The target is the hydrogenase maturation factor HypA from Campylobacter.

Target sequence: MHELSIVQNLVSLCEKNAAKENAKEISKIEIKVGRLSGVEPHYLQSAFDVYKAGTICENAELVINLQGIVIECLECGFGGELNENDFTCPKCKSQNLKVTDGEDMYLMRLEMK

Starting antibody Fv, numbered sequentially along each chain: VH: QVQLVQSGAEVKKPGASVKVSCKASGYFFNLNYIHWVRQAPGQGLEWMGRIDPADGDTKYAPRLQDRVTMTRDTSTSTVYMELSSLRSEDTAVYYCARSGIKGPLGYGVWGQGTTVTVSS VL: DVVMTQSPLSLPVTLGQPASISCKSSQSLLHSDGNNYLNWFQQRPGQSPRRLIWKAFILASGVPDRFSGSGSGTDFTLKISRVEAEDVGVYYCMQDLQDPHTFGQGTRLEIK

Predicted structure:
Amino acid sequence: MHELSIVQNLVSLCEKNAAKENAKEISKIEIKVGRLSGVEPHYLQSAFDVYKAGTICENAELVINLQGIVIECLECGFGGELNENDFTCPKCKSQNLKVTDGEDMYLMRLEMK
Amino acid sequence: QVQLVQSGAEVKKPGASVKVSCKASGYFFNLNYIHWVRQAPGQGLEWMGRIDPADGDTKYAPRLQDRVTMTRDTSTSTVYMELSSLRSEDTAVYYCARSGIKGPLGYGVWGQGTTVTVSS
Amino acid sequence: DVVMTQSPLSLPVTLGQPASISCKSSQSLLHSDGNNYLNWFQQRPGQSPRRLIWKAFILASGVPDRFSGSGSGTDFTLKISRVEAEDVGVYYCMQDLQDPHTFGQGTRLEIK
């Protein structure tokens, strides 16, 4: 499962960060997930809840912040999120867009003890 | 910052193999496919294949499938492309490039390229 | 394999004038999701390719807005509204709808 492999990578990153800080456990993980990243939030959460057992993340809360597709319209200057998979400007319906957010997944914050 | 950094230039004799590395940084390594694309001198671009770093699954261009192998090392966030039974026609710059898994987003990040020269 | 055909292969342009590059595919690039899986890349001399446009229309971050894409199905166009000296290089279209991903032959843009 793709999401399980992402969780394994995330937990490995948490282990590296905890070692740097001499922390014994992770209490909270905040991530931002862009709609274009291909990550399914519910599957990611389920995979994390299973995988975290026996790791430094065992008692951690995973907070997933969804980031929609953010555009700048090059015709009318509209800035904002698109609806779903409609790649047209919500204001003027132009297809002349620049995507400025929503492509990737980021680790935003870790809380440790 | 998202980066792909490739290994250095190689000079090989016909019949040898070459293994080029591509180290990823600045993002979750398992999130995206890594593609390999080559460019012979003065020529266009040829897709060689791709690897899913999450599970190591690969797809290769039919022309190359008998000679190309792609692998990854998740502990170092590195993918490898190995091309065997080298010929002079394999002289090219070899690029790695990152794409999305659940919908092609084009190749938004490219490595700097690795020049491989095959000469007798 | 999907064959991608570019024209012209050589494009001398006067500085400040528009440029237009055609790309035709042997099969439709329109996916059932409504998107055309056609990309445009720029390769400046001695550099790696750089993504300009993806899904036929969407301008990549950091790309000047004088670049635009149009077309659907099998016929696509890259336009530069006013060519600048930094636009010199080779332009490639590429389809990523099907494996193997395939590129056009390239269009060499030069300032005349």
């Amino acid at each position: 499962m793709h999401e399980l492999s992402i969780v394994q990578n995330l937990v490995s990153l948490c282990e590296k960060n905890a070692a740097k800080e001499n922390a014994k456990e992770i209490s909270k993980i905040e991530i931002k997930v862009g709609r274009l990243s291909g990550v399914e939030p519910h599957y990611l959460q389920s995979a994390f809840d299973v995988y975290k057992a026996g790791t430094i993340c065992e008692n951690a809360e995973l907070v997933i912040n969804l980031q929609g597709i953010v555009i700048e319209c090059l015709e009318c200057g509209f800035g904002g999120e698109l609806n779903e998979n409609d790649f047209t400007c919500p204001k003027c319906k132009s297809q002349n867009l620049k995507v400025t957010d929503g492509e990737d997944m980021y680790l935003m914050r870790l809380e440790m003890k | 910052q998202v980066q792909l950094v490739q290994s250095g230039a190689e000079v090989k004799k016909p019949g040898a193999s070459v293994k080029v590395s591509c180290k990823a940084s600045g993002y979750f390594f398992n999130l995206n496919y890594i593609h390999w694309v080559r460019q012979a001198p003065g020529q266009g671009l040829e897709w060689m294949g791709r690897i899913d770093p999450a599970d190591g699954d690969t797809k290769y261009a039919p022309r190359l499938q008998d000679r190309v192998t792609m692998t990854r090392d998740t502990s170092t966030s590195t993918v490898y492309m190995e091309l065997s039974s080298l010929r002079s026609e394999d002289t090219a710059v070899y690029y790695c490039a990152r794409s999305g898994i659940k919908g092609p987003l084009g190749y938004g990040v490219w490595g700097q390229g690795t020049t491989v020269t095959v000469s007798s | 394999d999907v064959v991608m055909t570019q024209s012209p292969l050589s494009l001398p342009v006067t500085l400040g004038q528009p440029a237009s590059i055609s790309c035709k595919s042997s099969q439709s690039l329109l996916h059932s999701d409504g998107n055309n899986y056609l990309n445009w890349f720029q390769q400046r001399p001695g550099q790696s390719p750089r993504r300009l446009i993806w899904k036929a229309f969407i301008l990549a971050s950091g790309v000047p807005d004088r670049f635009s894409g149009s077309g659907s199905g099998t016929d696509f166009t890259l336009k530069i509204s006013r060519v600048e000296a930094e636009d010199v290089g080779v332009y490639y279209c590429m389809q990523d709808l099907q494996d193997p991903h395939t590129f056009g032959q390239g269009t060499r843009l030069e300032i005349k």

All structures here, and all judgments of whether a mutation strengthens, weakens or preserves binding, are computed rather than measured.

The first mutant is heavy-chain L31->H, in CDR-H1, where the leucine rests against target S37 and M105. This variant is predicted to bind about as well as the starting design, which is retained. The histidine contacts target I6, S37 and V39 and hydrogen-bonds to the S37 backbone, but leaves M105. The gains and losses may simply balance.

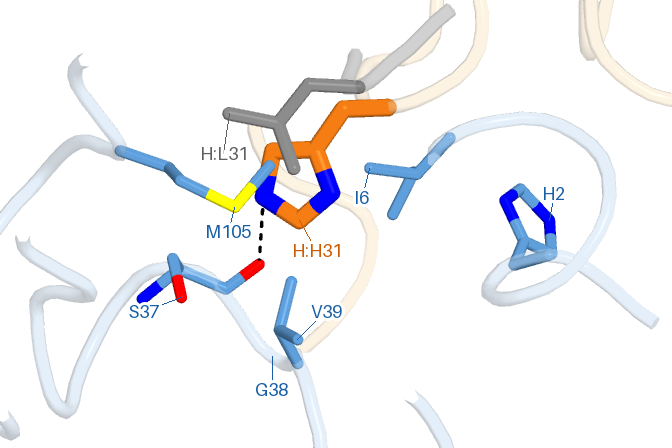
Heavy-chain L31->H near target I6, S37, V39 and M105, with the old side chain gray, the new one orange and target residues blue. The close-ups each come from a single predicted structure, whose polar contacts are dashed; some don't hold up in repeat predictions, and the text doesn't count them.

Heavy-chain K102->F replaces a CDR-H3 lysine that lies against target G38 and forms a salt bridge with target E40. The mutation compromises predicted affinity and is set aside. The phenylalanine cannot be placed reliably, but a neutral ring cannot pair with a carboxylate as lysine does, which plausibly explains the loss.

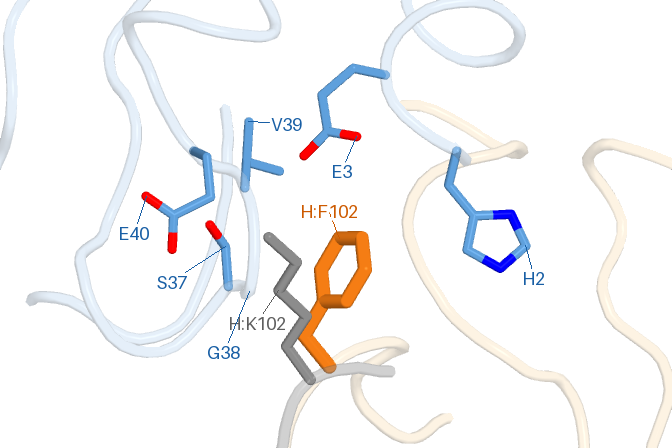
Heavy-chain K102->F near target G38, V39 and E40.

The next mutant combines heavy-chain G108->S/light-chain K55->I. The CDR-H3 glycine has no consistent target contact, and the CDR-L2 lysine only grazes target F87. Carrying both mutations, the binder is greatly improved in predicted binding and becomes the best design so far. The serine also lacks a consistent contact, whereas the isoleucine settles against target F87, as does light-chain N35. Heavy-chain N30 and L105 gain contacts with target H2 and E103, respectively. A branched hydrocarbon probably suits the aromatic ring better than a charged lysine does, although the effects of the two mutations cannot be separated.

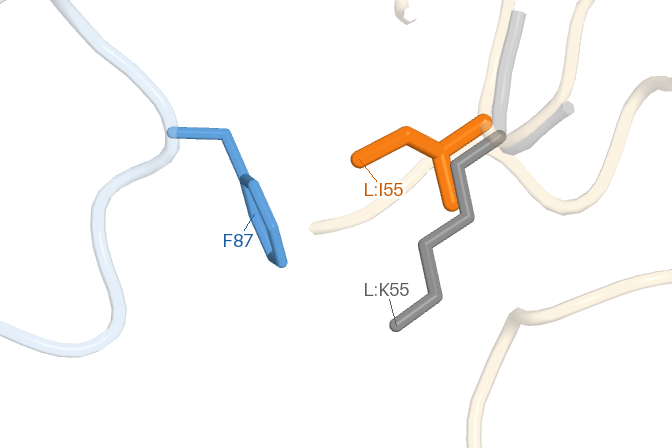
Light-chain K55->I beside target F87.

Heavy-chain D52->Q alters a CDR-H2 aspartate in marginal contact with target H2. This variant is expected to bind far less avidly than the best design so far and is dropped. The glutamine also just brushes H2. Heavy-chain N30 loses its backbone hydrogen bond to that histidine, and light-chain W54 trades target F87 for E103. The local contact explains little, though the aspartate's charge or shorter reach may matter.

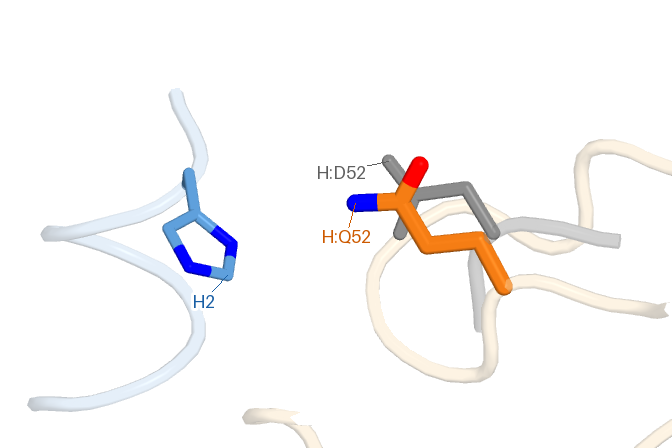
Heavy-chain D52->Q beside target H2.

Light-chain F57->K removes a CDR-L2 ring that leans on target F87 and Q95. The mutation is predicted to compromise affinity, so the phenylalanine stays. The lysine touches and hydrogen-bonds to Q95 but no longer meets F87. A long, positively charged side chain may be poorly suited to the edge of this nonpolar patch.

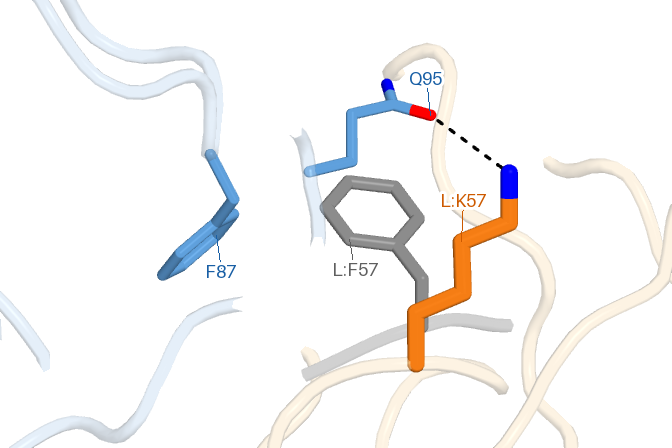
Light-chain F57->K near target F87 and Q95.

In heavy-chain A54->N, the original CDR-H2 alanine sits against target H2 and hydrogen-bonds through its backbone to target S5. Carrying the asparagine, the binder is severely impaired in predicted binding, and the alanine is kept. The asparagine still touches H2, but the bond to S5 disappears, as do the heavy-chain N30 bond to the S5 backbone and the heavy-chain I101 contact with H2. The larger side chain probably crowds the target's N-terminal helix and displaces neighboring contacts.

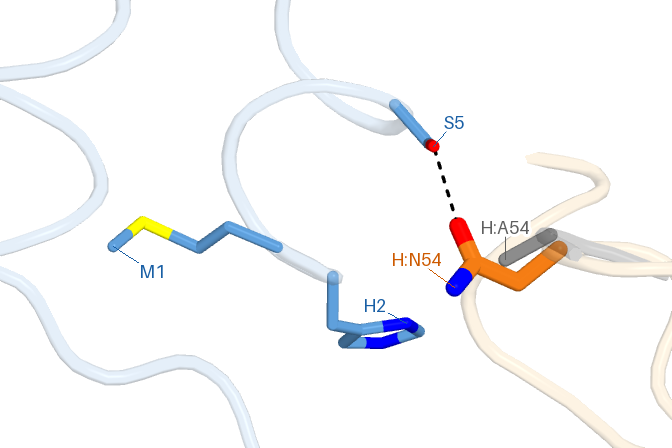
Heavy-chain A54->N near target M1, H2 and S5.

Heavy-chain G103->Y adds a side chain at a CDR-H3 position with no persistent target contact. This variant is predicted to bind more avidly than the best design so far and takes its place. The tyrosine lies across target L36 and G38. Covering this loop with a broad ring appears to outweigh the loss of contacts between heavy-chain L105 and target E103 and between light-chain N35 and target F87.

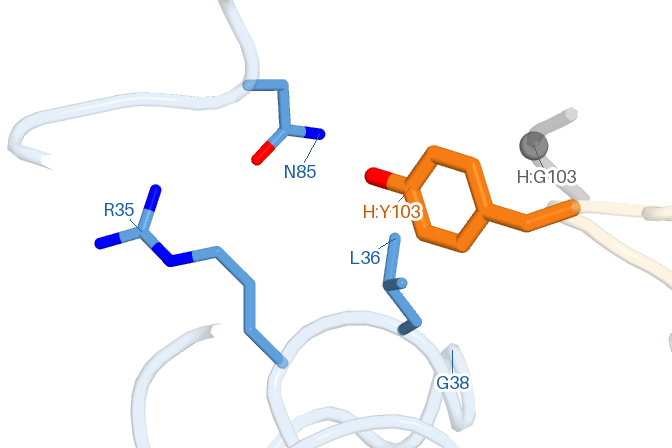
Heavy-chain G103->Y near target R35, L36, G38 and N85.

Heavy-chain N30->D changes a CDR-H1 asparagine that touches target S5 and hydrogen-bonds to its backbone. The mutation largely spares predicted affinity but is not carried forward. The aspartate hydrogen-bonds to target S5 and N9, while heavy-chain F29 loses its backbone bond to N9 and heavy-chain F28 leaves target L107. A side chain of similar size seems to support a different but comparable polar network.

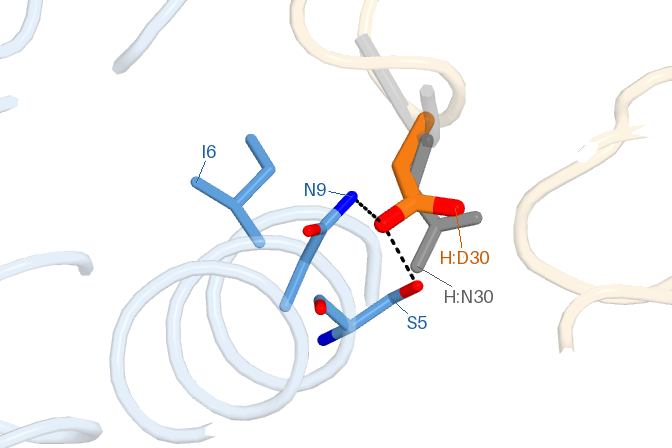
Heavy-chain N30->D near target S5, I6 and N9.

Heavy-chain L31->F/Y103->I replaces both the leucine against target S37 and the tyrosine over target L36 and G38. With this pair, the binder is expected to be greatly impaired in binding relative to the best design so far, and neither is kept. The phenylalanine meets target V39 instead of S37, and the isoleucine reaches L36 but not G38. Extra bulk at position 31, reduced coverage at position 103, or both could be responsible.

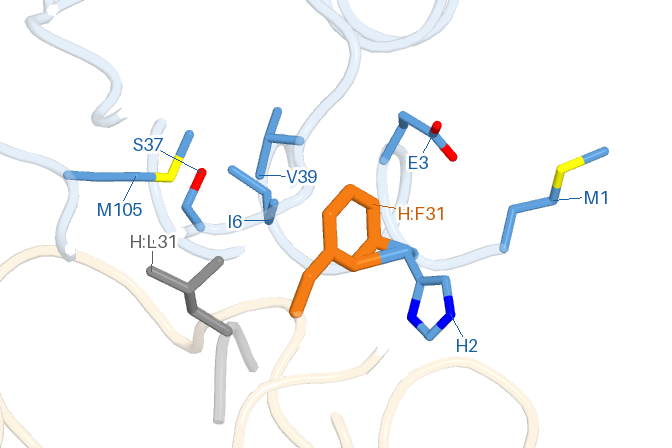
Heavy-chain L31->F near target I6, S37, V39 and M105.

Heavy-chain N32->F changes a CDR-H1 asparagine that has no stable contact with the target. This variant is expected to bind more avidly than the best design so far and is carried forward. The ring rests against target D104, the salt-bridge partner of heavy-chain R98. Heavy-chain L31 now meets target V39, and light-chain L59 gains a backbone hydrogen bond with target V99. The ring may fill spare space and shield the salt bridge from water.

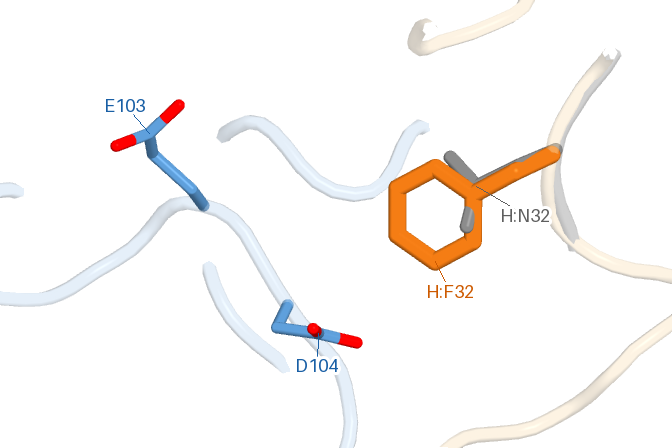
Heavy-chain N32->F near target E103 and D104.

Heavy-chain N30->L/light-chain L59->Y alters two separate regions. The asparagine hydrogen-bonds to target S5 and, through its backbone, to N9. The CDR-L2 leucine contacts target L74 and K98, and its backbone pairs with that of target L97 and V99. Together the mutations sharply compromise predicted affinity and are discarded. The new leucine touches S5 and N9 without hydrogen bonding, while the tyrosine preserves the old contacts and adds a hydrogen bond to target N96. Heavy-chain F29 loses its bond to N9, and light-chain W54 leaves target L36 and F87. Covering polar groups with leucine may be costly, or the tyrosine may shift the light chain; this mutant cannot distinguish the two.

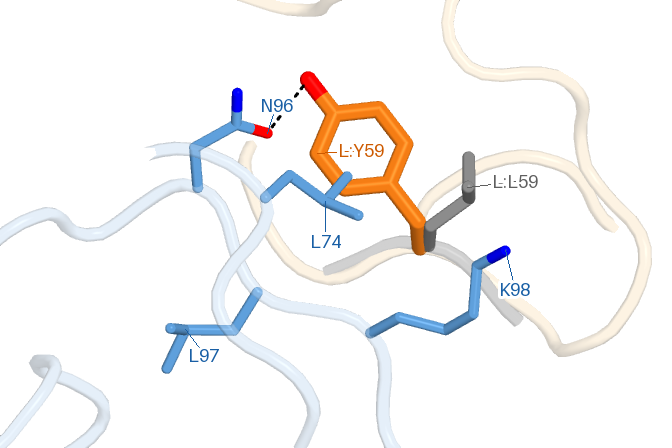
Light-chain L59->Y near target L74, N96, L97 and K98.

Light-chain F57->S returns to the ring that contacts target F87 and Q95. Carrying the serine, the binder is essentially unchanged in predicted binding, and the best design so far stands. The serine touches Q95 and hydrogen-bonds to its backbone. Because serine also gives up F87, the earlier lysine penalty probably reflects charge or length more than the missing ring.

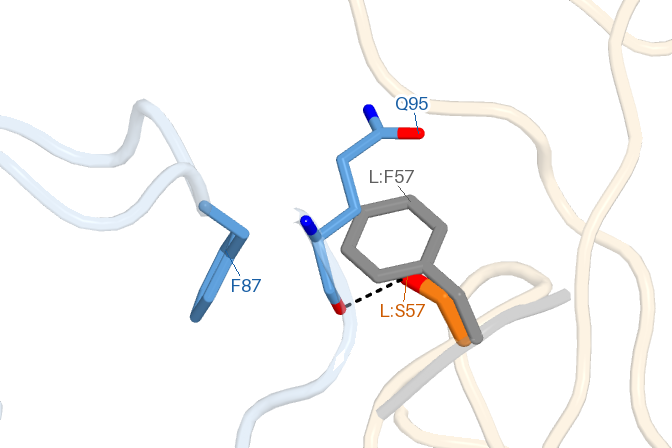
Light-chain F57->S near target F87 and Q95.

Light-chain I55->L/I58->L exchanges two isoleucines for their isomer. Both touch target F87, and the second also meets target L97 and V99. This variant is predicted to bind about as well as the best design so far, which keeps its isoleucines. The leucines reach the same partners, although light-chain W54 slips off F87. The patch seems to depend more on nonpolar character than on exact branching.

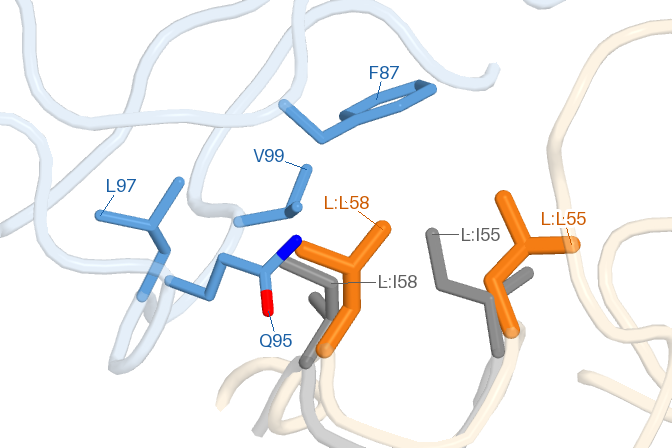
Light-chain I55->L/I58->L near target F87, Q95, L97 and V99.

Heavy-chain F28->L/light-chain I55->K replaces a CDR-H1 ring nestled among target N9, L10, L13, M105 and Y106, along with the isoleucine on target F87. The pair severely compromises computed affinity and is rejected. The placement of both new side chains is uncertain, so contacts cannot explain the result. Weaker hydrophobic packing at either site, or both, is a reasonable inference.

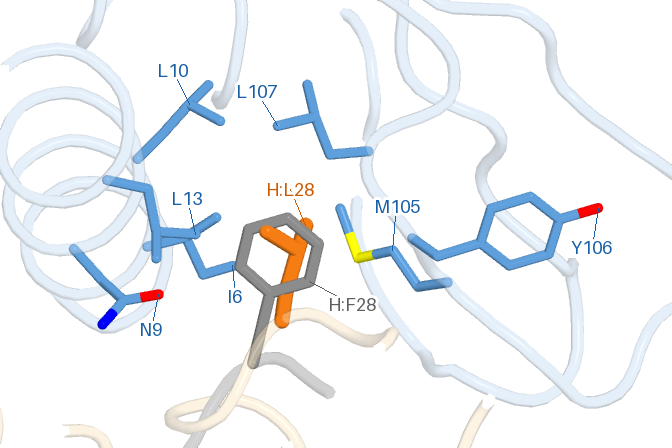
Heavy-chain F28->L near target N9, L10, L13, M105 and Y106.

Heavy-chain N30->G removes the side chain that hydrogen-bonds to target S5 and lies against target N9. With glycine here, the binder is roughly unchanged in predicted binding, and the asparagine is retained. The glycine only skims target H2 and S5, but heavy-chain D52 and A54 gain contacts with H2. These may compensate, or the asparagine's exposed hydrogen bonds may be worth little more than bonds to water.

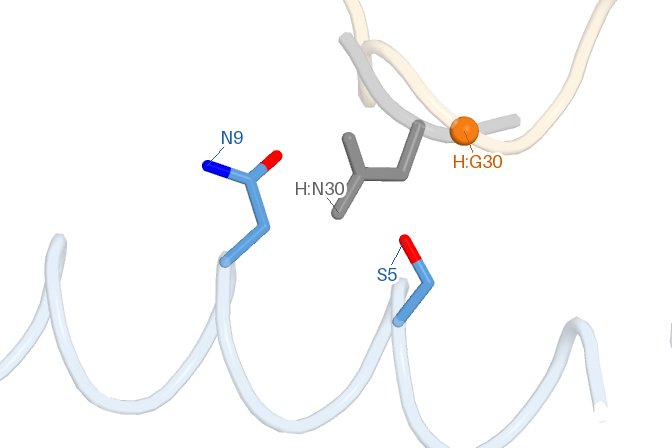
Heavy-chain N30->G near target S5 and N9.

The best design overall carries heavy-chain N32->F/G103->Y/G108->S and light-chain K55->I. It is predicted to bind far better than the starting design, and its interface is modelled with confidence.

Final sequence: VH: QVQLVQSGAEVKKPGASVKVSCKASGYFFNLFYIHWVRQAPGQGLEWMGRIDPADGDTKYAPRLQDRVTMTRDTSTSTVYMELSSLRSEDTAVYYCARSGIKYPLGYSVWGQGTTVTVSS VL: DVVMTQSPLSLPVTLGQPASISCKSSQSLLHSDGNNYLNWFQQRPGQSPRRLIWIAFILASGVPDRFSGSGSGTDFTLKISRVEAEDVGVYYCMQDLQDPHTFGQGTRLEIK

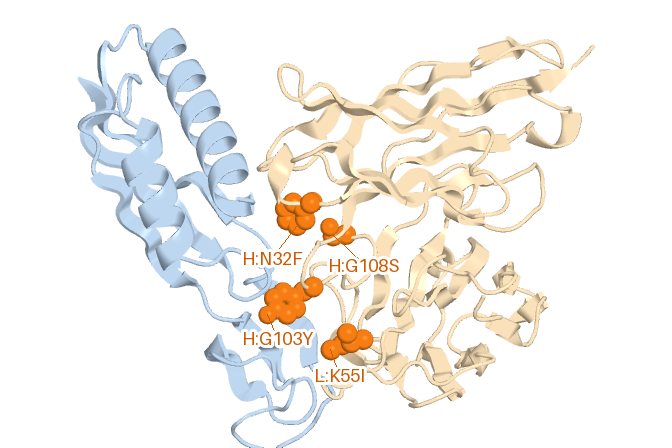
The final complex, with the target pale blue, the binder pale orange and the side chains that differ from the start as orange spheres.

Against HypA, the predictions favor broad nonpolar contact supported by salt bridges. In the heavy chain, this means aromatic rings at position 28, against target L10, L13, M105 and Y106; at 32, against target D104; and at 103, over target L36 and G38. In the light chain, W54 and either isoleucine or leucine at 55 and 58 cover the patch around target F87, L97 and V99, while the light-chain L59 backbone pairs with the target strand. Positive side chains at heavy-chain 98 and 102 and light-chain 51 meet target D104, E40 and E103, respectively, although only position 102 is tested by mutation.

The predictions also favor keeping the short heavy-chain D52 and A54 beside the target's N-terminus. They tolerate aspartate or glycine at heavy-chain 30, histidine at heavy-chain 31 and serine at light-chain 57. They disfavor larger amides at heavy-chain 52 and 54, a ring in place of heavy-chain K102, and lysine near target F87. Heavy-chain F28->L, N30->L, L31->F and Y103->I and light-chain L59->Y also call for caution, though each is seen only as half of an unfavorable pair.